Nanobody mutations against an HTH merR-type domain

The target is an HTH merR-type domain-containing protein from Candidatus Levybacteria.

Target sequence: MTNQTLSINNLPDLLTVREVAQILRVSPLTIKRWGKRGKLPAIRINSRGDRRYKKEAVLWLLGIQQRG

Starting nanobody, numbered sequentially along the chain: QVQLVESGGGLVQAGGSLRLSCAVSGRTSSDSNFGWFRQAPGKEREFVATIHERLGLTLYADSVKGRFTISRDTAKNMVFLQMNSLKIEDTALYYCAVLDNAGIGLSNDPKKYDYWGQGTQVTVSS

Here is the predicted structure of the unmutated complex.
């Protein structure tokens, strides 16, 4: 787990706050702040406001863009 | 400053396996990307795989995902590319490269990489 490399190619289409925080090695609070600032937009999936993050948004944050 | 020396290339039959090594000397930040790129005759250099030193995140070109594995041995200052299920189209000169100070970034763009090795030839025969 802590010793494993994680392939960006194999990420699920939607990720939880916890999963993104583990990938980027930041706190879940940082992930939520990035969502509020528009840096990493969240999808709300129920009336309770549970957050999900699109893989594409995580790739953009990492600088993985499909430009030229 | 930073020097990269690839090894492990050679001739291999289609369907076979090969492991490339890259010895890294000099200092890089913990926010470096270590990448493998390749160039076939008459083609432009293309991305193969990259790994983020601190985050341990990897990214592969679609043409190699599921077949190739990049790994990092920080203690020995080595980068590896395990190549399985090799195809004739994998024939190329393979380069190791470093992008220092990438922040959280993970780049597949060869133009962003600062330091390059001289390459090691991989030839896949039928």
């Amino acid at each position: 787990m802590t010793n494993q490399t994680l392939s960006i190619n194999n990420l699920p289409d939607l990720l939880t706050v916890r999963e993104v925080a583990q990938i980027l090695r930041v706190s879940p609070l940082t992930i939520k702040r990035w969502g509020k600032r528009g840096k990493l937009p969240a999808i709300r999936i129920n009336s309770r406001g549970d957050r999900r993050y699109k893989k594409e948004a995580v790739l953009w944050l990492l600088g993985i863009q499909q430009r030229g | 400053q930073v020097q990269l020396v690839e090894s492990g290339g050679g001739l291999v039959q289609a369907g076979g396996s090969l492991r490339l090594s890259c010895a890294v000397s000099g200092r890089t930040s913990s926010d470096s990307n270590f990448g493998w790129f390749r160039q076939a005759p008459g083609k432009e250099r293309e991305f193969v795989a990259t790994i983020h030193e601190r985050l341990g995140l990897t990214l592969y070109a679609d043409s190699v995902k599921g077949r190739f594995t990049i790994s990092r041995d920080t203690a020995k200052n080595m980068v590896f590319l395990q190549m399985n299920s090799l195809k004739i189209e994998d024939t190329a000169l393979y380069y190791c490269a470093v992008l220092d100070n990438a922040g959280i970034g993970l780049s597949n763009d060869p133009k962003k990489y600062d330091y390059w090795g001289q390459g090691t030839q991989v030839t896949v025969s039928s």

Every structure here is computed, and every statement about binding is inferred from those structures, with nothing measured.

With the starting nanobody as the baseline, what does L55F in CDR2 do to binding?

Prediction: Computed binding goes down sharply. In the baseline, the binder's L55 rests against target L24 and R25, and its backbone hydrogen-bonds to R25. The mutant cannot be placed reliably on the target, so its contacts are unknown. Phenylalanine keeps the hydrophobic character, which suggests that the trouble is the size or flat shape of its ring.

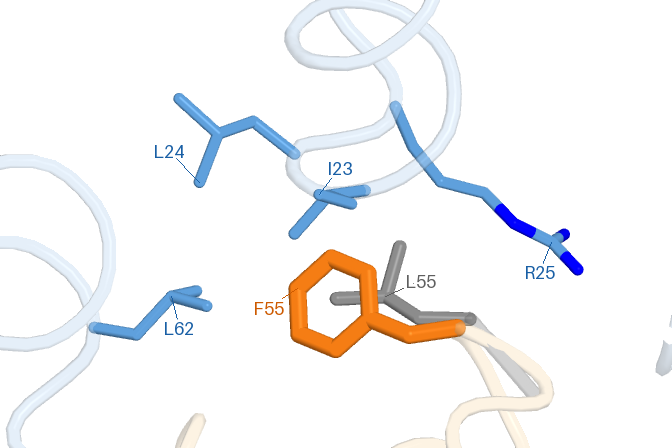
L55F beside target I23, L24, R25 and L62, with the old side chain gray, the new one orange and target residues blue. Only one of the repeated predictions is pictured each time, with dashes for its possible hydrogen bonds; the text counts only contacts that most of the models share.

How does L55N, at the same CDR2 position, compare with the baseline?

Prediction: Predicted affinity falls steeply, and no dependable bound structure emerges. Asparagine is close to leucine in size but ends in a polar amide. It is probably a poor partner for the nonpolar surface of target L24, where leucine can shed water without giving up hydrogen bonds.

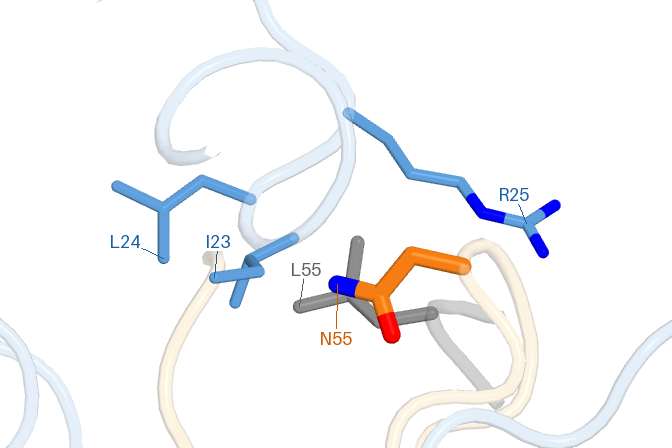
L55N with target I23, L24 and R25.

What follows from the mutation L59I in the binder's CDR2?

Prediction: The calculation disfavors it. L59 lies against target I8 and I64, hydrophobic residues from opposite ends of the chain, while the mutant's placement is uncertain. Isoleucine has the same atoms as leucine but branches nearer the backbone, so it may put its bulk in the wrong place to meet this pair.

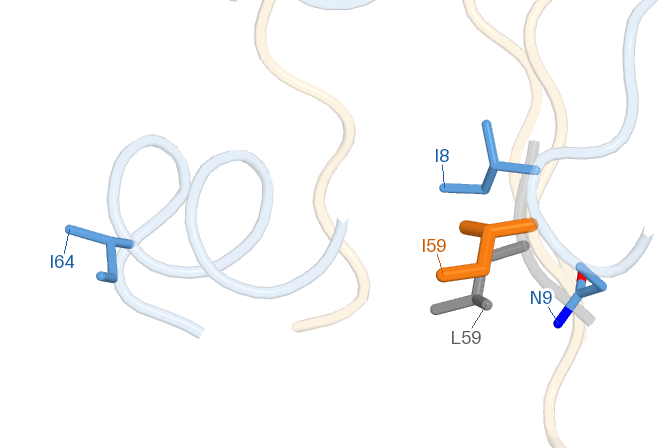
L59I with target I8, N9 and I64.

How does the nanobody fare with G105P in CDR3?

Prediction: Computed binding goes down. The binder's G105 only grazes target L62, and the mutant yields no trustworthy complex. Proline restricts the backbone and removes its amide hydrogen. That could disturb the neighboring binder residues, I104 and L106, which make firmer contact with the target.

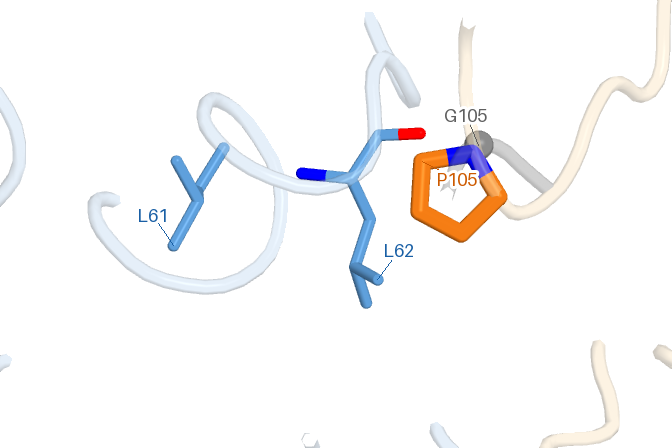
G105P overlaid on the baseline's pose, with target L61 and L62.

What is the effect of L106F, also in CDR3?

Prediction: This mutant is disfavored by the calculation. The binder's L106 forms a backbone-to-backbone hydrogen bond with target L62 and leans its side chain on target I64. How the phenylalanine version binds is unresolved, but a rigid ring may be hard to fit while keeping the two backbones close enough to bond.

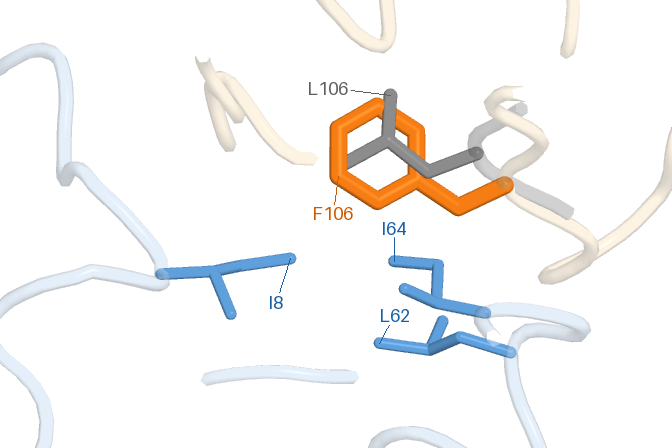
L106F with target I8, L62 and I64.

Where does I104V in CDR3 leave binding?

Prediction: There is a large fall in predicted affinity. The binder's I104 sits against L61, on a target helix, and the valine mutant finds no convincing position on the target. Valine is only one carbon shorter, so a plausible reading is that this hydrophobic contact needs the full reach of isoleucine.

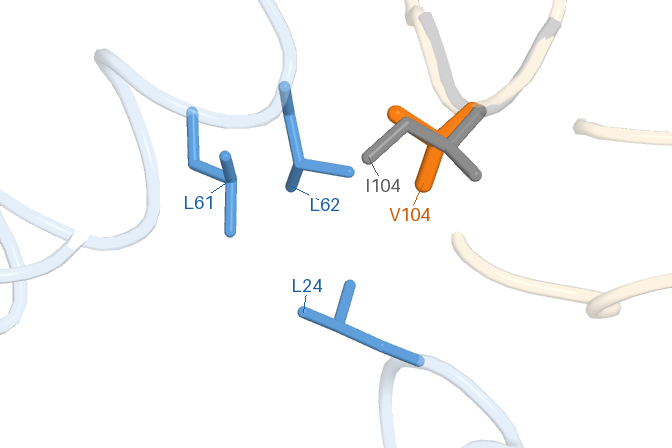
I104V overlaid on the baseline's pose, with target L24, L61 and L62.

What happens with L57F in CDR2?

Prediction: The calculation strongly disfavors the mutation. The binder's L57 nestles among target L6, I8, I23 and L62, where the N-terminal segment meets helical parts of the domain. No reliable arrangement is found for the mutant. Leucine probably fills this hydrophobic pocket already, leaving little room for an aromatic ring.

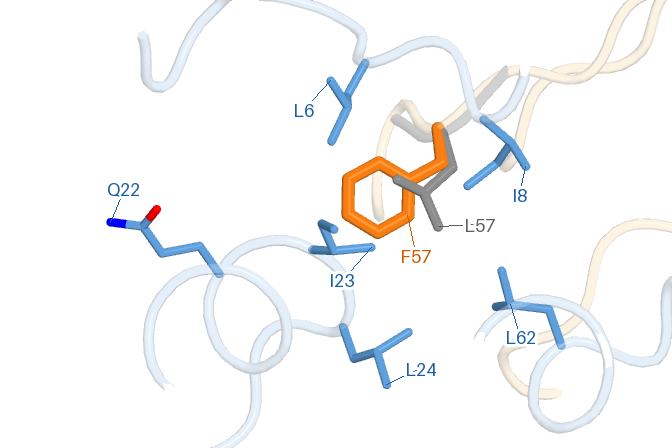
L57F overlaid on the baseline's pose, with target L6, I8, Q22, I23, L24 and L62.

How does G56N in CDR2 affect binding?

Prediction: Predicted affinity rises. The binder's G56 contributes just a backbone-to-backbone hydrogen bond with target L6. N56 keeps that bond, adds hydrogen bonds to the backbone of target N3 and to T5, and rests against T5. The binder's T58 now touches T5 as well.

This stretch of the target is a polar loop with backbone groups available for bonding. A small polar side chain can reach them where glycine cannot, which likely explains the gain. G56N is carried forward into the new baseline.

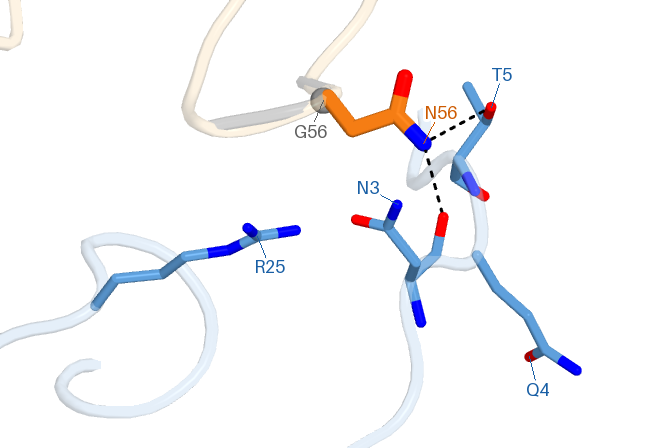
G56N with target N3, Q4, T5 and R25.

Against the G56N baseline, what does G105A in CDR3 do?

Prediction: Computed binding holds about level. Like glycine, the binder's A105 only brushes target L62, so the added methyl group finds little to do. Its tolerance suggests that proline's earlier cost came from the ring and its backbone constraints, and that glycine itself is not essential. The baseline keeps G105.

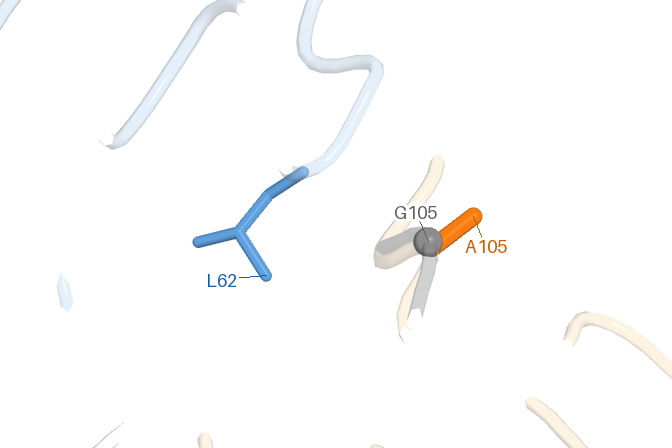
G105A with target L62.

What comes of adding L55R in CDR2 to the baseline?

Prediction: Predicted affinity falls. The binder gives up the leucine that lies against target L24 and R25, and the resulting complex is too uncertain to read. Arginine has a nonpolar stem that might partly stand in for leucine, but it is longer and brings a positive charge near target R25. Either feature could count against it.

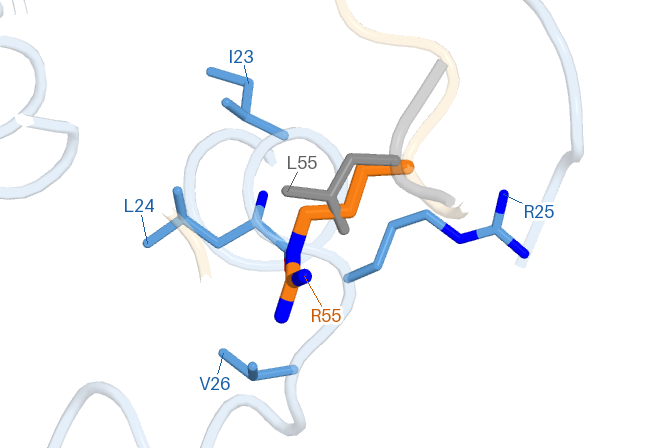
L55R with target I23, L24, R25 and V26.

How does the calculation treat R54F in CDR2?

Prediction: It disfavors this mutant heavily. The binder's R54 hydrogen-bonds to target R25 through its backbone, which phenylalanine could in principle do too, yet the mutant has no credible binding mode. The contacts do not explain so large a loss. An effect on the shape of CDR2 is one possibility.

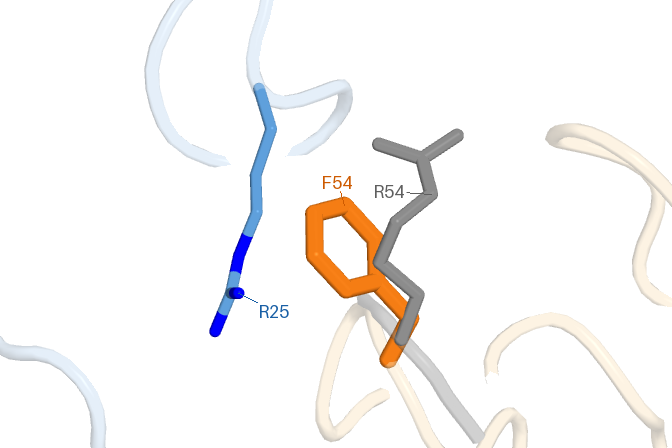
R54F with target R25.

What does L55Q in CDR2 mean for binding?

Prediction: Computed binding goes down by a wide margin, with no well-defined complex to inspect. Glutamine puts a polar amide where the binder's leucine meets target L24 and R25. Aromatic, charged and neutral polar replacements have now all lost ground here, suggesting that the site selects for both the shape and the nonpolar character of leucine.

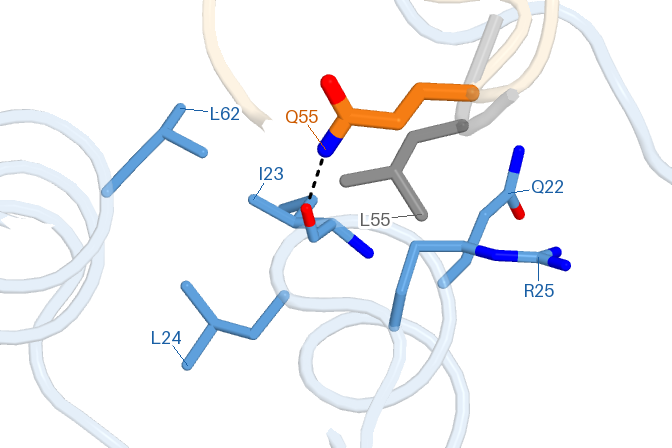
L55Q with target Q22, I23, L24, R25 and L62.

How does N56T in CDR2 compare with the baseline?

Prediction: Predicted affinity is essentially unchanged. The binder's T56 keeps the backbone pairing with target L6. It loses asparagine's contacts with target N3 and T5, and instead hydrogen-bonds to the backbone of Q4 and to R25. The exchange appears roughly even, as if the position rewards a small hydrogen-bonding side chain without demanding a particular partner. N56 stays in the baseline.

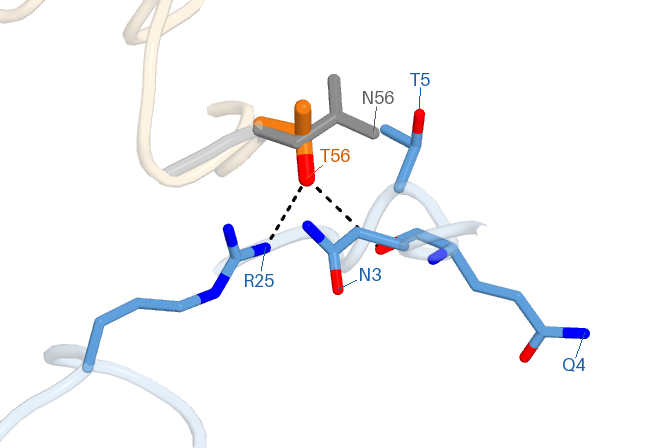
N56T with target N3, Q4, T5 and R25.

What is the result of D109Q in CDR3?

Prediction: The calculation shows no real preference. The binder's D109 lies against Q65, in the target's C-terminal tail, and Q109 does the same. Removing the negative charge and lengthening the side chain seem to matter little next to this neutral, polar residue. The baseline retains D109.

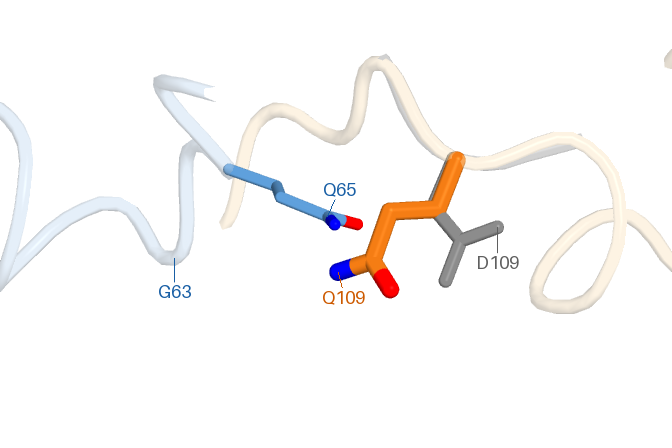
D109Q with target G63 and Q65.

What does L57F in CDR2 do on the baseline that carries G56N?

Prediction: Computed binding again goes down sharply. In this baseline the binder's L57 contacts target L6, I8 and I23, and the phenylalanine mutant once more lacks a reliable placement. The added hydrogen bonds next door do not rescue it, which supports the inference that the pocket itself is too tight for the ring.

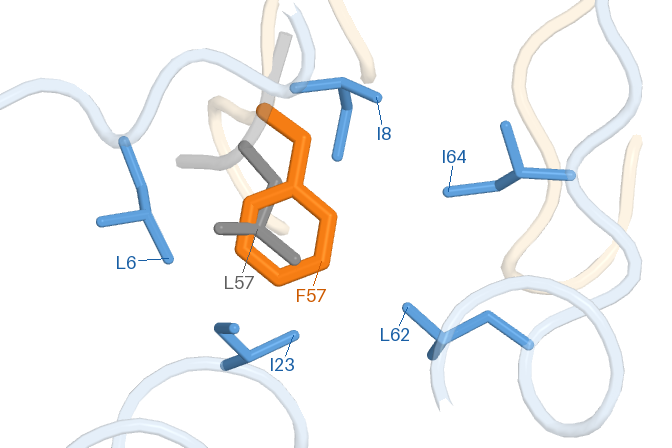
L57F with target L6, I8, I23, L62 and I64.

How does binding respond to L59F in CDR2?

Prediction: Predicted affinity rises substantially. The binder's F59 keeps leucine's contacts with target I8 and I64 and extends to N9. CDR3 also gains contacts: the binder's I104 meets target W34, L106 meets I8, and N108 meets I64.

This site apparently has room for a broad hydrophobic side chain, and filling it may help seat CDR3. Together with the loss from L59I, the result suggests that bulk is useful here when it lies farther from the backbone. L59F is carried forward.

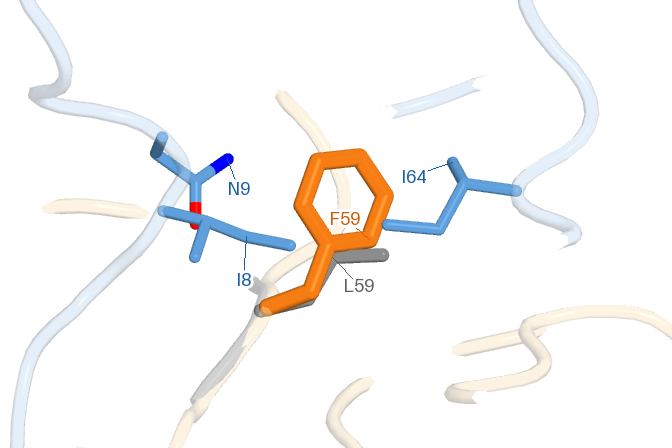
L59F with target I8, N9 and I64.

The best design overall carries G56N and L59F. The calculation favors it strongly over the starting nanobody, although its modelled interface is only moderately certain.

Final sequence: QVQLVESGGGLVQAGGSLRLSCAVSGRTSSDSNFGWFRQAPGKEREFVATIHERLNLTFYADSVKGRFTISRDTAKNMVFLQMNSLKIEDTALYYCAVLDNAGIGLSNDPKKYDYWGQGTQVTVSS

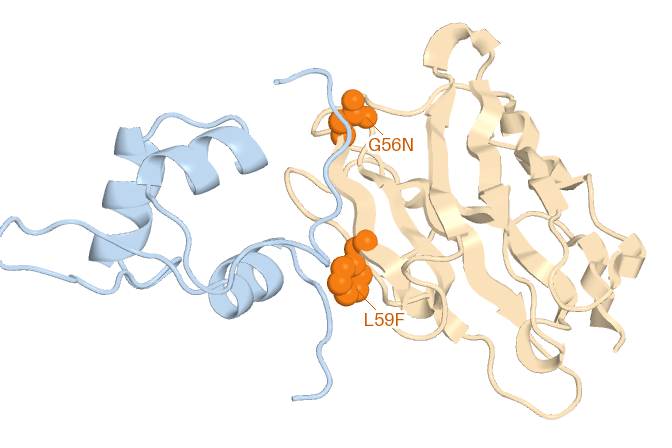
The final complex, with the target pale blue, the binder pale orange and the side chains that differ from the start as orange spheres.

What, then, does this target want from a binder? The predictions favor a CDR2 that runs alongside the target's N-terminal segment, with the backbones of binder positions 56 and 58 bonding to target L6 and I8, and framework Y60 meeting N9. Position 56 does best with a small polar side chain, asparagine or threonine. The favored hydrophobic residues are leucine at 55 against target L24 and R25, leucine at 57 among L6, I8 and I23, and phenylalanine at 59 across I8, N9 and I64. In CDR3, the predictions favor keeping I104 against target W34 and L61, and L106 against I8 and L62. There is some freedom at binder position 105, which accepts alanine, and at 109, which accepts glutamine.

The predictions argue against phenylalanine at binder positions 54, 55, 57 and 106, polar or charged residues at 55, isoleucine at 59, valine at 104 and proline at 105. Of the sites where an aromatic ring is tried, only 59 rewards it, so each hydrophobic side chain is best matched to the space its own site offers.